Substitutions in a nanobody designed against a phage integrase SAM-like domain

The target is a phage integrase SAM-like domain-containing protein from Xenorhabdus.

Target sequence, possibly one domain of the protein: MLRRAEKISWDELLEEYFRSHMLRPTTKRSYDEVKRGFVNFMGETMLPEEVTHRDVLRWRCYLLGQKKQSVHSWNNKVVHLWAIFNFGIEKRLLPNSQNPFNGVTGKK

Starting nanobody, numbered sequentially along the chain: QVQLVESGGGLVQTGGSLRLSCAASGRTSSNDVYGWFRQAPGKEREFVSSIYPALDLTFYANSVKGRFTISRDNAKNTVYLQMNSLKAEDTAVYYCAAGDIYRVNGNDPEDWDYWGQGTQVTVSS

A model of the two together, with the target as the first chain:
């Protein structure tokens, strides 16, 4: 297993994601917006690899409970971040063994 | 390369039901996303529903919520759209689509890589 020499930032992770996938500008903006919303909630100093399942559930409670966002809006954010983390884990850019966004979608 | 073949369209009265099928063949992946879009004459192709197998997740356009249900038979590699309580405004050609979870932006047809030829659904009074 390749040992990582340094920890990837959010911007670096997203740059690698965009380099690996041919996305239209509007789709890139969607990813940027979702990432920015999550980072603003978690704090600027948190690295992607430090995100836990509990952190994601706290964000869900904040968005659905306090900000009154719909389950549909939440699930759409989950798709974006799940894809980013799945990519990062598969490419060994993240040391995580499991995606923190697994099993967090809502049904209504 | 993925091939998609829709079936199950037809003529139905208002209030009726139809079940559309989309058989996927060729190279498929657990990260594939499947969707239904529709296009009425003179209108742009619009999102109806999608299913994300990797996340066990479905989405619906507001106009079809509560009336339509998307599902998937993994063993048959087939996606279904159960359409209940059909209305005149549901009249359209329905298209099955497949895309990559890393590329699709849900509602936007341009992000979907593979498309079927479509099946006509006509709802009459």
């Amino acid at each position: 297993m390749l040992r990582r020499a340094e920890k990837i930032s959010w911007d670096e992770l997203l740059e690698e994601y965009f380099r690996s996938h041919m996305l239209r500008p509007t789709t890139k903006r969607s990813y940027d917006e979702v990432k920015r919303g999550f980072v603003n909630f978690m704090g600027e100093t948190m690295l992607p690899e430090e995100v836990t399942h509990r952190d994601v559930l706290r964000w869900r409670c904040y968005l659905l409970g306090q900000k009154k966002q719909s389950v549909h809006s939440w699930n759409n954010k989950v798709v974006h971040l799940w894809a980013i983390f799945n990519f990062g884990i598969e490419k060994r850019l993240l040391p995580n063994s499991q995606n923190p966004f697994n099993g967090v979608t809502g049904k209504k | 390369q993925v091939q998609l073949v829709e079936s199950g369209g037809g003529l139905v009265q208002t209030g009726g039901s139809l079940r559309l099928s989309c058989a996927a063949s060729g190279r498929t992946s657990s990260n594939d996303v499947y969707g239904w879009f529709r296009q009425a004459p003179g209108k742009e192709r619009e999102f109806v529903s999608s299913i994300y197998p990797a996340l066990d997740l479905t989405f619906y356009a507001n106009s079809v919520k509560g009336r339509f249900t998307i599902s998937r038979d993994n063993a048959k590699n087939t996606v279904y759209l159960q359409m209940n309580s059909l209305k005149a405004e549901d009249t359209a050609v329905y298209y099955c689509a497949a895309g990559d979870i890393y590329r699709v932006n849900g509602n936007d047809p341009e992000d979907w890589d593979y498309w079927g030829q479509g099946t006509q659904v006509t709802v009459s009074s």

All structures and outcomes here are computed predictions, not measurements.

The first variant is Tyr102→Asp + Asp108→Thr, both in the binder's CDR3 loop, and the starting design is the reference. Tyr102 lies against the target's Tyr17, His21, Ala83 and Phe87, and hydrogen-bonds to Asn86, Glu90 and, through the backbone, Tyr17. Asp108 forms a salt bridge with target Arg24. Predicted affinity is much lower. The complex cannot be modelled reliably, so new contacts are unknown, but losing both an aromatic ring and a charge pair is a plausible cause.

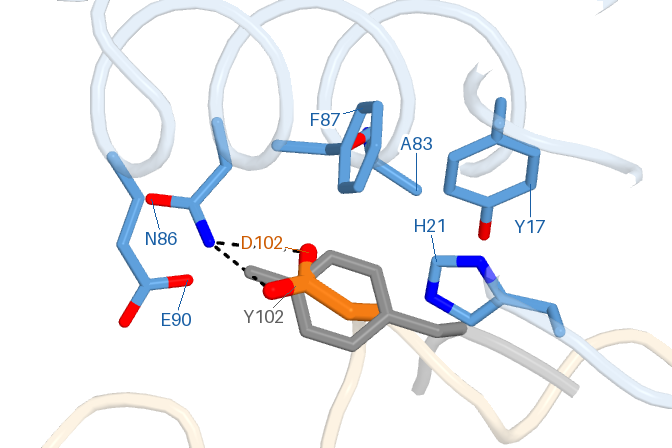
Tyr102→Asp near target Tyr17, His21, Phe87 and Glu90, with the old side chain gray, the new one orange and target residues blue. Dashes in these pictures mark polar contacts in a single prediction; a bond that most other predictions lack is treated as absent in the text.

Tyr102→Ile changes that same tyrosine alone, and is predicted to impair binding. The binder's placement is again uncertain. Isoleucine is hydrophobic but shorter and has no hydroxyl, so it probably cannot both cover the nonpolar surface and reach the target's Asn86 and Glu90.

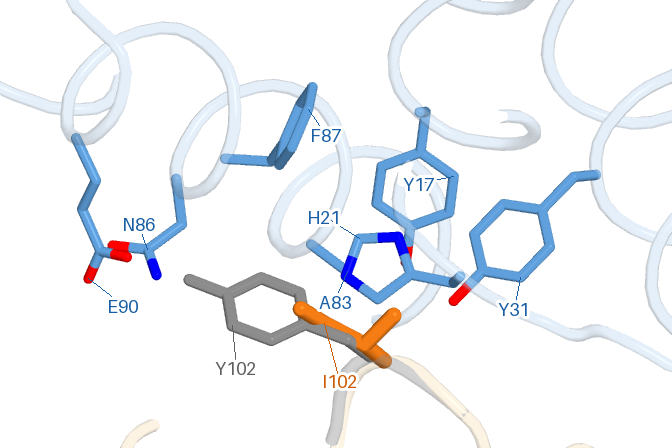
Tyr102→Ile among target Tyr17, His21, Ala83, Asn86, Phe87 and Glu90.

Tyr102→Phe + Asn105→Thr removes the tyrosine's hydroxyl and replaces a CDR3 asparagine that touches target Thr27 and hydrogen-bonds to Ser30. Predicted affinity falls sharply, and no dependable arrangement emerges. Lost hydrogen bonds could matter at either position, so this does not isolate the hydroxyl's value.

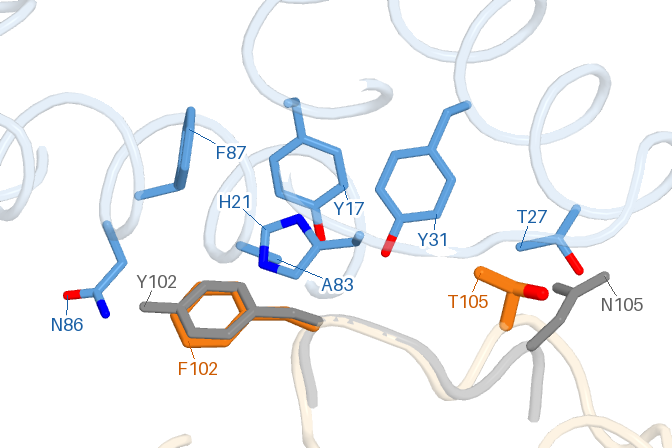
Tyr102→Phe + Asn105→Thr, overlaid on the reference pose, near target Tyr17, Thr27, Asn86 and Phe87.

In Asn31→Asp + Asp108→Ser, the binder's CDR1 asparagine only grazes target Trp82, Asn86 and Glu90, while Asp108 is the partner of Arg24. The pair is predicted to impair binding severely. Without a trustworthy model the reason is conjecture: serine gives up the salt bridge, and the new aspartate may repel Glu90.

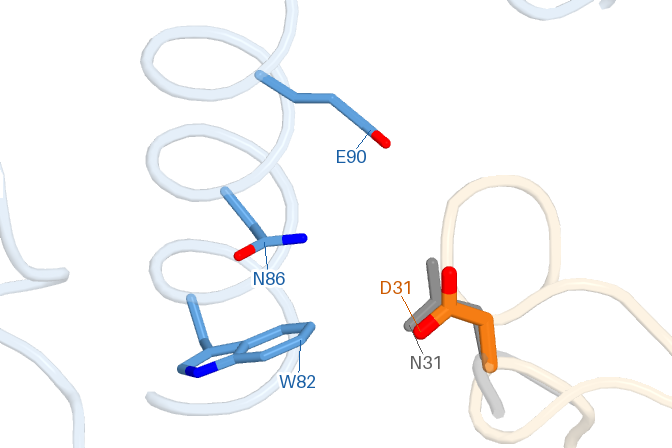
Asn31→Asp beside target Trp82, Asn86 and Glu90.

Tyr102→Val + Arg103→Met alters the tyrosine and its neighbor, which touches target Leu23 and hydrogen-bonds to the backbone of Met22. Predicted affinity is far lower, with the docking left unresolved. Valine offers much less surface than tyrosine, and methionine cannot donate arginine's side-chain hydrogen bonds.

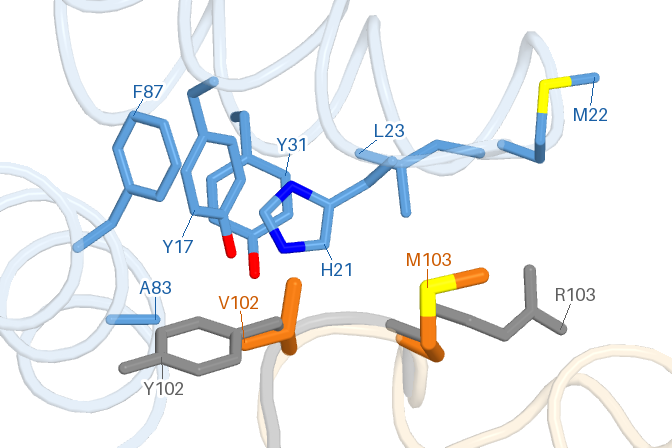
Tyr102→Val + Arg103→Met near target Tyr17, His21, Met22, Leu23 and Phe87.

Tyr102→Ser + Arg103→Glu replaces the same two residues, with their contacts around target His21, Met22 and Leu23. This too is predicted to impair binding greatly, and its geometry is unreliable. Serine's hydroxyl probably sits too close to the backbone to stand in for tyrosine's, and the charge reversal at 103 may add to the cost.

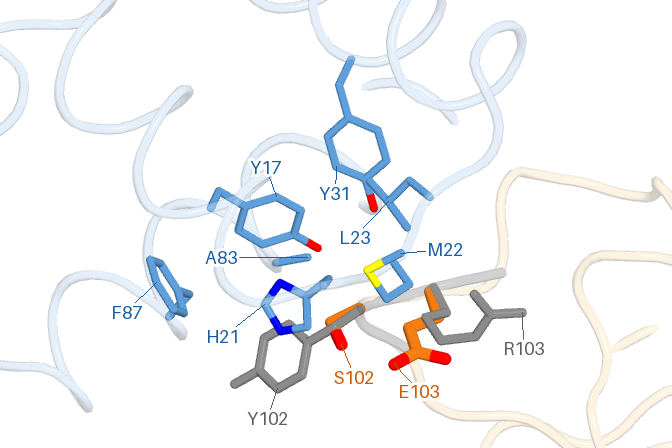
Tyr102→Ser + Arg103→Glu, overlaid on the reference pose, near target His21, Met22, Leu23 and Phe87.

Ala54→Ile enlarges a CDR2 residue that rests against target Trp82. Predicted affinity is lower. The model settles on no clear placement, though a branched side chain may be too bulky where a methyl group already reaches the tryptophan.

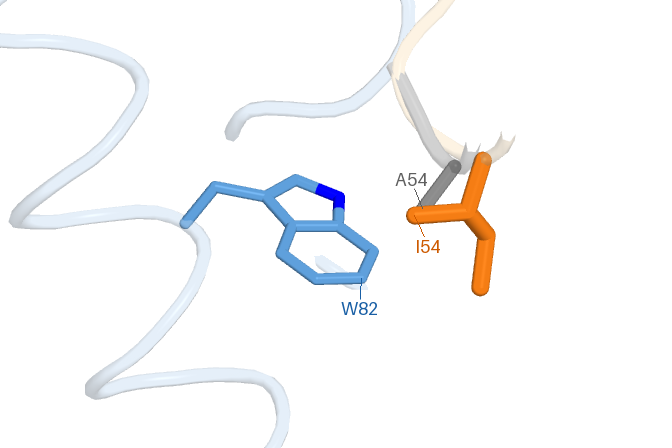
Ala54→Ile, overlaid on the reference pose, beside target Trp82.

Val104→Ile lengthens a CDR3 residue that only brushes target Tyr31. The substitution is predicted to improve binding, and this variant becomes the reference. Ile104 makes glancing contact with Thr27 as well as Tyr31, too little to explain the gain convincingly.

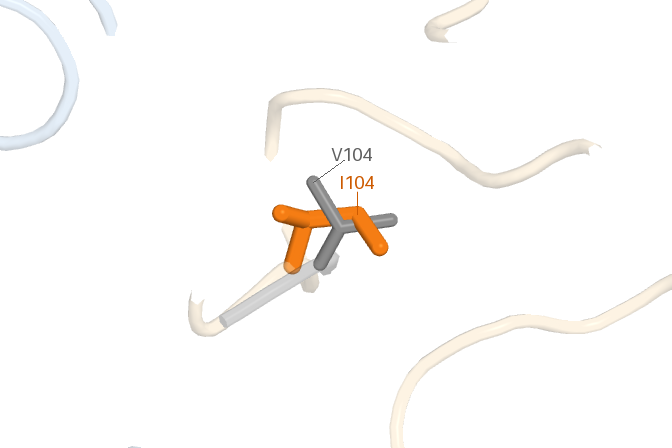
Val104→Ile, with no target residue close enough to be drawn.

Gly106→Tyr + Glu110→Trp changes two more CDR3 positions. Gly106 has no consistent target contact, while Glu110 lies against target Arg24 and forms a salt bridge with it. Predicted affinity is higher, so both substitutions join Ile104 in the reference. Tyr106 meets the target's His72 and Asn76 and hydrogen-bonds to His72. Trp110 keeps contact with Arg24 without the salt bridge. Elsewhere, binder Asp56 pairs with target Lys107, and binder Asn105 hydrogen-bonds to His80. The tyrosine may fill unused space, and aromatic rings often sit well against arginine, but their contributions cannot be separated.

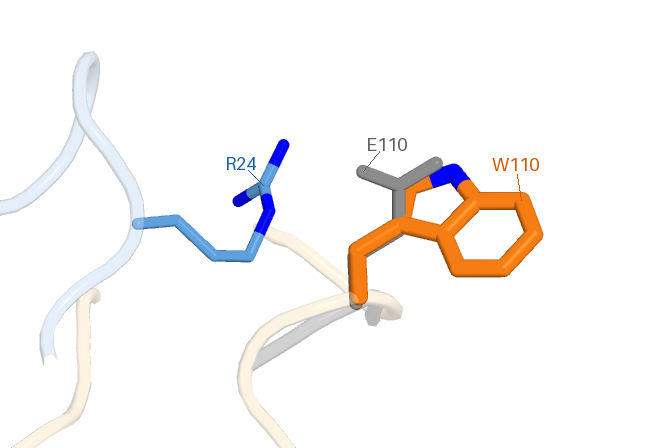
Glu110→Trp beside target Arg24.

Tyr52→Lys replaces a CDR2 ring that contacts target Val79. It is predicted to impair binding substantially. Lys52 still reaches Val79, and binder Leu55 gains a backbone hydrogen bond to Thr105, but binder Phe59 loses Asn75, Asn76 and Val79. The tyrosine probably both covers the nonpolar valine and supports Phe59, jobs poorly suited to a flexible, charged chain.

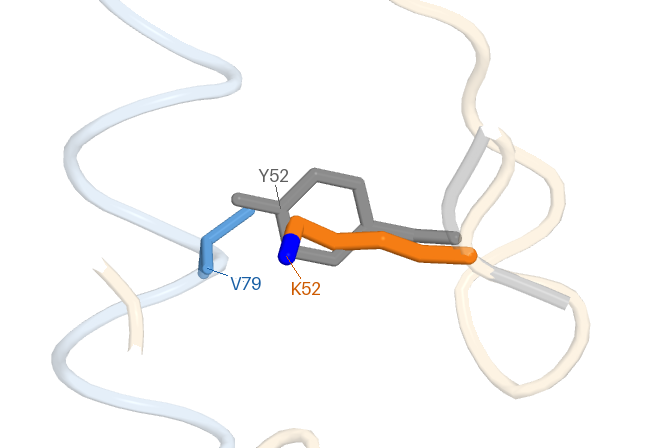
Tyr52→Lys beside target Val79.

Ala54→Ile + Leu57→Trp adds bulk to CDR2. In this reference Ala54 only skims target Trp82, and Leu57 touches Asn75 and Thr105. Predicted affinity drops. Ile54 now presses against Trp82, and Trp57 spans Val78, Val79, Trp82 and Thr105. However, binder Leu55 loses Val79 and Trp82, and the salt bridge from binder Asp56 to Lys107 disappears. The larger residues seem to displace their neighbors, so new contacts need not mean a net gain.

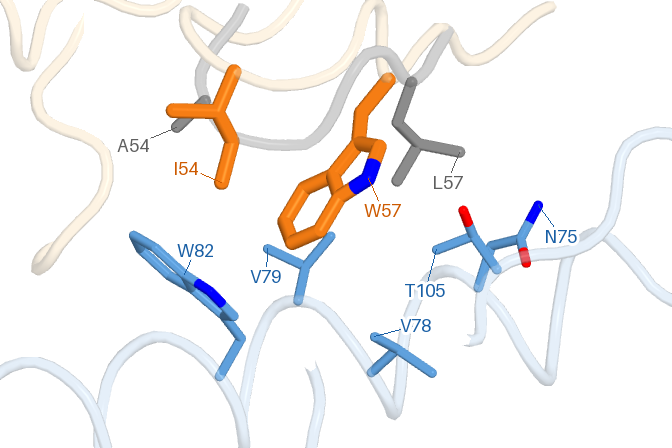
Ala54→Ile + Leu57→Trp near target Asn75, Val78, Val79, Trp82 and Thr105.

Tyr52→Asp + Asp108→Glu changes the binder's contacts with target Val79 and Arg24, respectively. The result is a much lower predicted affinity and no credible docking. Aspartate, like lysine, would put a charge beside a nonpolar valine. Glutamate preserves the charge at 108, and its own effect is unknown.

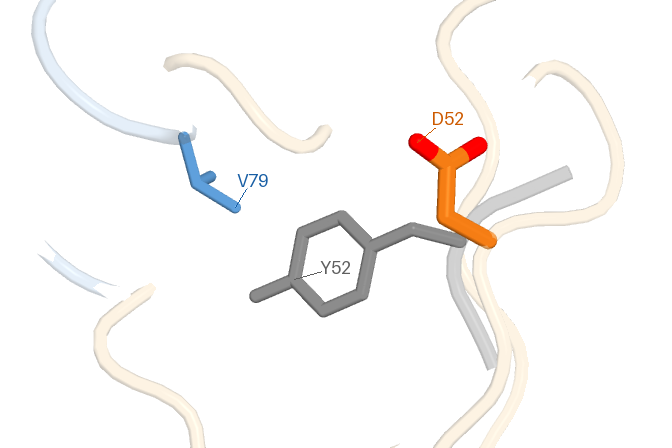
Tyr52→Asp, overlaid on the reference pose, beside target Val79.

Tyr106→Pro + Trp110→Glu removes the ring next to target His72 and Asn76 and returns the Arg24 contact at 110 to its original residue. This is predicted to impair binding heavily, leaving the binder's position in doubt. Since glutamate was tolerated in earlier references, proline is the likelier cause: it lacks tyrosine's reach and restricts the loop's backbone.

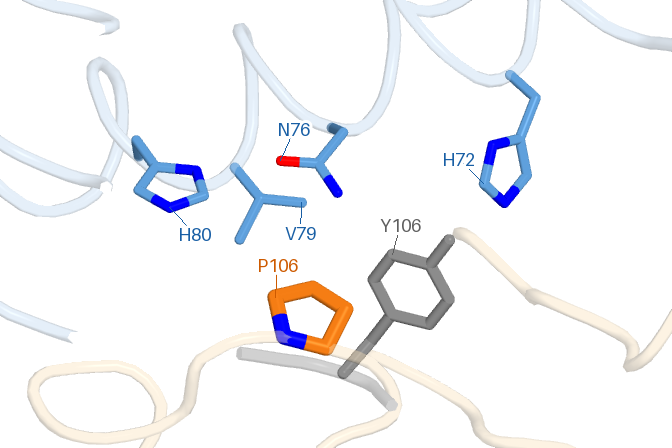
Tyr106→Pro near target His72, Asn76, Val79 and His80.

Leu57→Ala + Trp112→Tyr trims the CDR2 leucine touching target Asn75 and Thr105, along with a CDR3 tryptophan that has no lasting target contact. Predicted affinity is much higher, and the reference takes on both substitutions. Ala57 has only faint contact with Val79 and Thr105, and Tyr112 still has no stable partner on the target. Binder Leu55 now reaches Thr105, and backbone hydrogen bonds link binder framework residue Tyr60 to His72 and binder Ile104 to Tyr31. Tyr106 loses its hydrogen bond to His72. Less bulk may let the binder settle closer, though either substitution could be responsible.

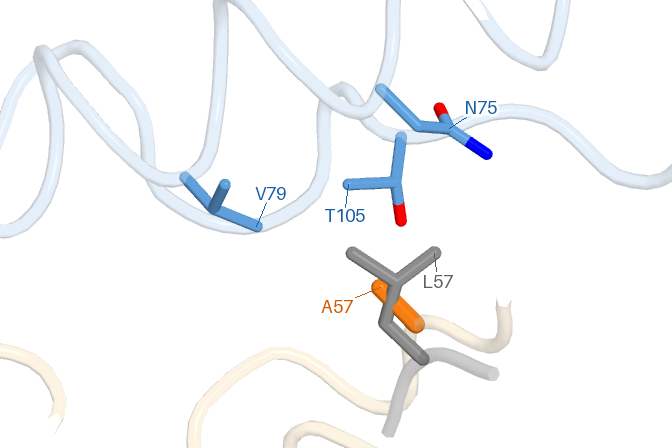
Leu57→Ala near target Asn75, Val79 and Thr105.

Leu55→Phe replaces a CDR2 leucine nestled against target Val79, Trp82 and Thr105. Predicted affinity declines. Phe55 touches the same residues, but the binder loses contacts from Ala54 to Trp82, Phe59 to Val79 and Tyr102 to Phe87. The rigid ring probably props the surfaces apart.

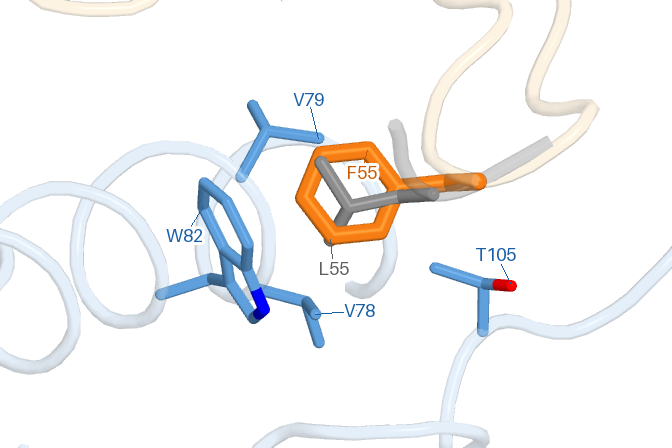
Leu55→Phe among target Val78, Val79, Trp82 and Thr105.

Tyr102→Asp, now alone, replaces the ring that still spans target Tyr17, His21, Ala83 and Phe87 and hydrogen-bonds to Asn86 and Glu90. Predicted affinity is far lower. Asp102 retains only the backbone bond to Tyr17 and contact with His21. This isolates the position's importance: aspartate likely leaves the nonpolar surface uncovered, and its charge is a poor match for nearby Glu90.

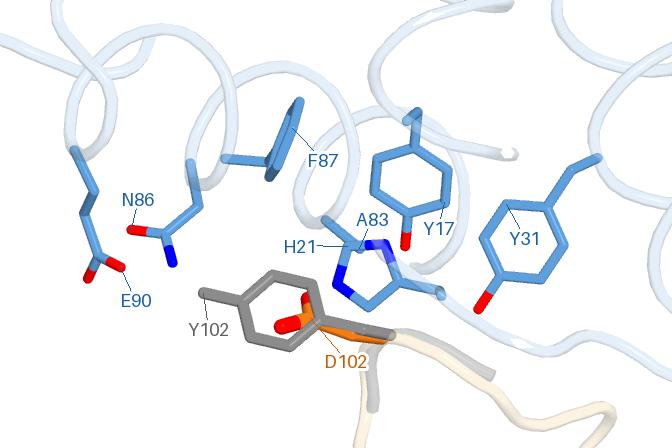
Tyr102→Asp among target Tyr17, His21, Ala83, Asn86, Phe87 and Glu90.

Asp111→Ser changes a CDR3 residue that forms a salt bridge with target Arg24 and both touches and hydrogen-bonds to Thr27. It is predicted to impair binding. Ser111 hardly reaches Arg24. Binder Ile101 and Ile104 also lose backbone hydrogen bonds to Tyr31, and binder Asn105 loses its bond to Ser30, suggesting that the aspartate helps hold the whole loop in place.

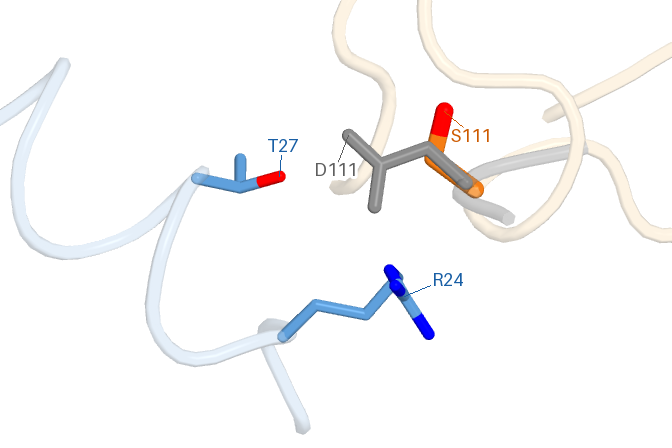
Asp111→Ser beside target Arg24 and Thr27.

The best design overall is therefore the reference carrying Leu57→Ala + Val104→Ile + Gly106→Tyr + Glu110→Trp + Trp112→Tyr. Its interface is modelled with confidence, and its predicted affinity is far above that of the starting design.

Final sequence: QVQLVESGGGLVQTGGSLRLSCAASGRTSSNDVYGWFRQAPGKEREFVSSIYPALDATFYANSVKGRFTISRDNAKNTVYLQMNSLKAEDTAVYYCAAGDIYRINYNDPWDYDYWGQGTQVTVSS

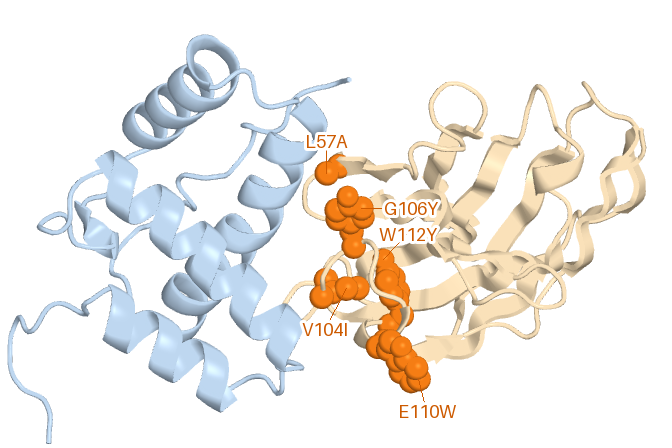
The final complex, with the target pale blue, the binder pale orange and side chains that differ from the start as orange spheres.

For this target, the predictions favor tyrosine at binder position 102, with its ring against the target's Tyr17, His21, Ala83 and Phe87 and its polar tip toward Asn86 and Glu90. Every variant that replaces it fares worse. Around target Arg24 they favor aspartate at 111 and probably at 108, which was never changed alone, while 110 accepts tryptophan. Isoleucine is preferred to valine at 104. Tyrosine at 106, facing target His72 and Asn76, and tyrosine at 112 each have support only as part of a pair. Binder Arg103 and Asn105 are reasonable to keep, though neither was tested separately.

At the target's Val79 and Trp82, the predictions favor a closely fitted hydrophobic surface made from binder Tyr52, Ala54, Leu55 and Phe59, probably with a small residue at 57. They argue against charge at 52, extra bulk at 54 or 55 and, less certainly, tryptophan at 57 or proline at 106. A larger side chain looks most promising where there is unused space, and least promising where it displaces a neighbor that already fits.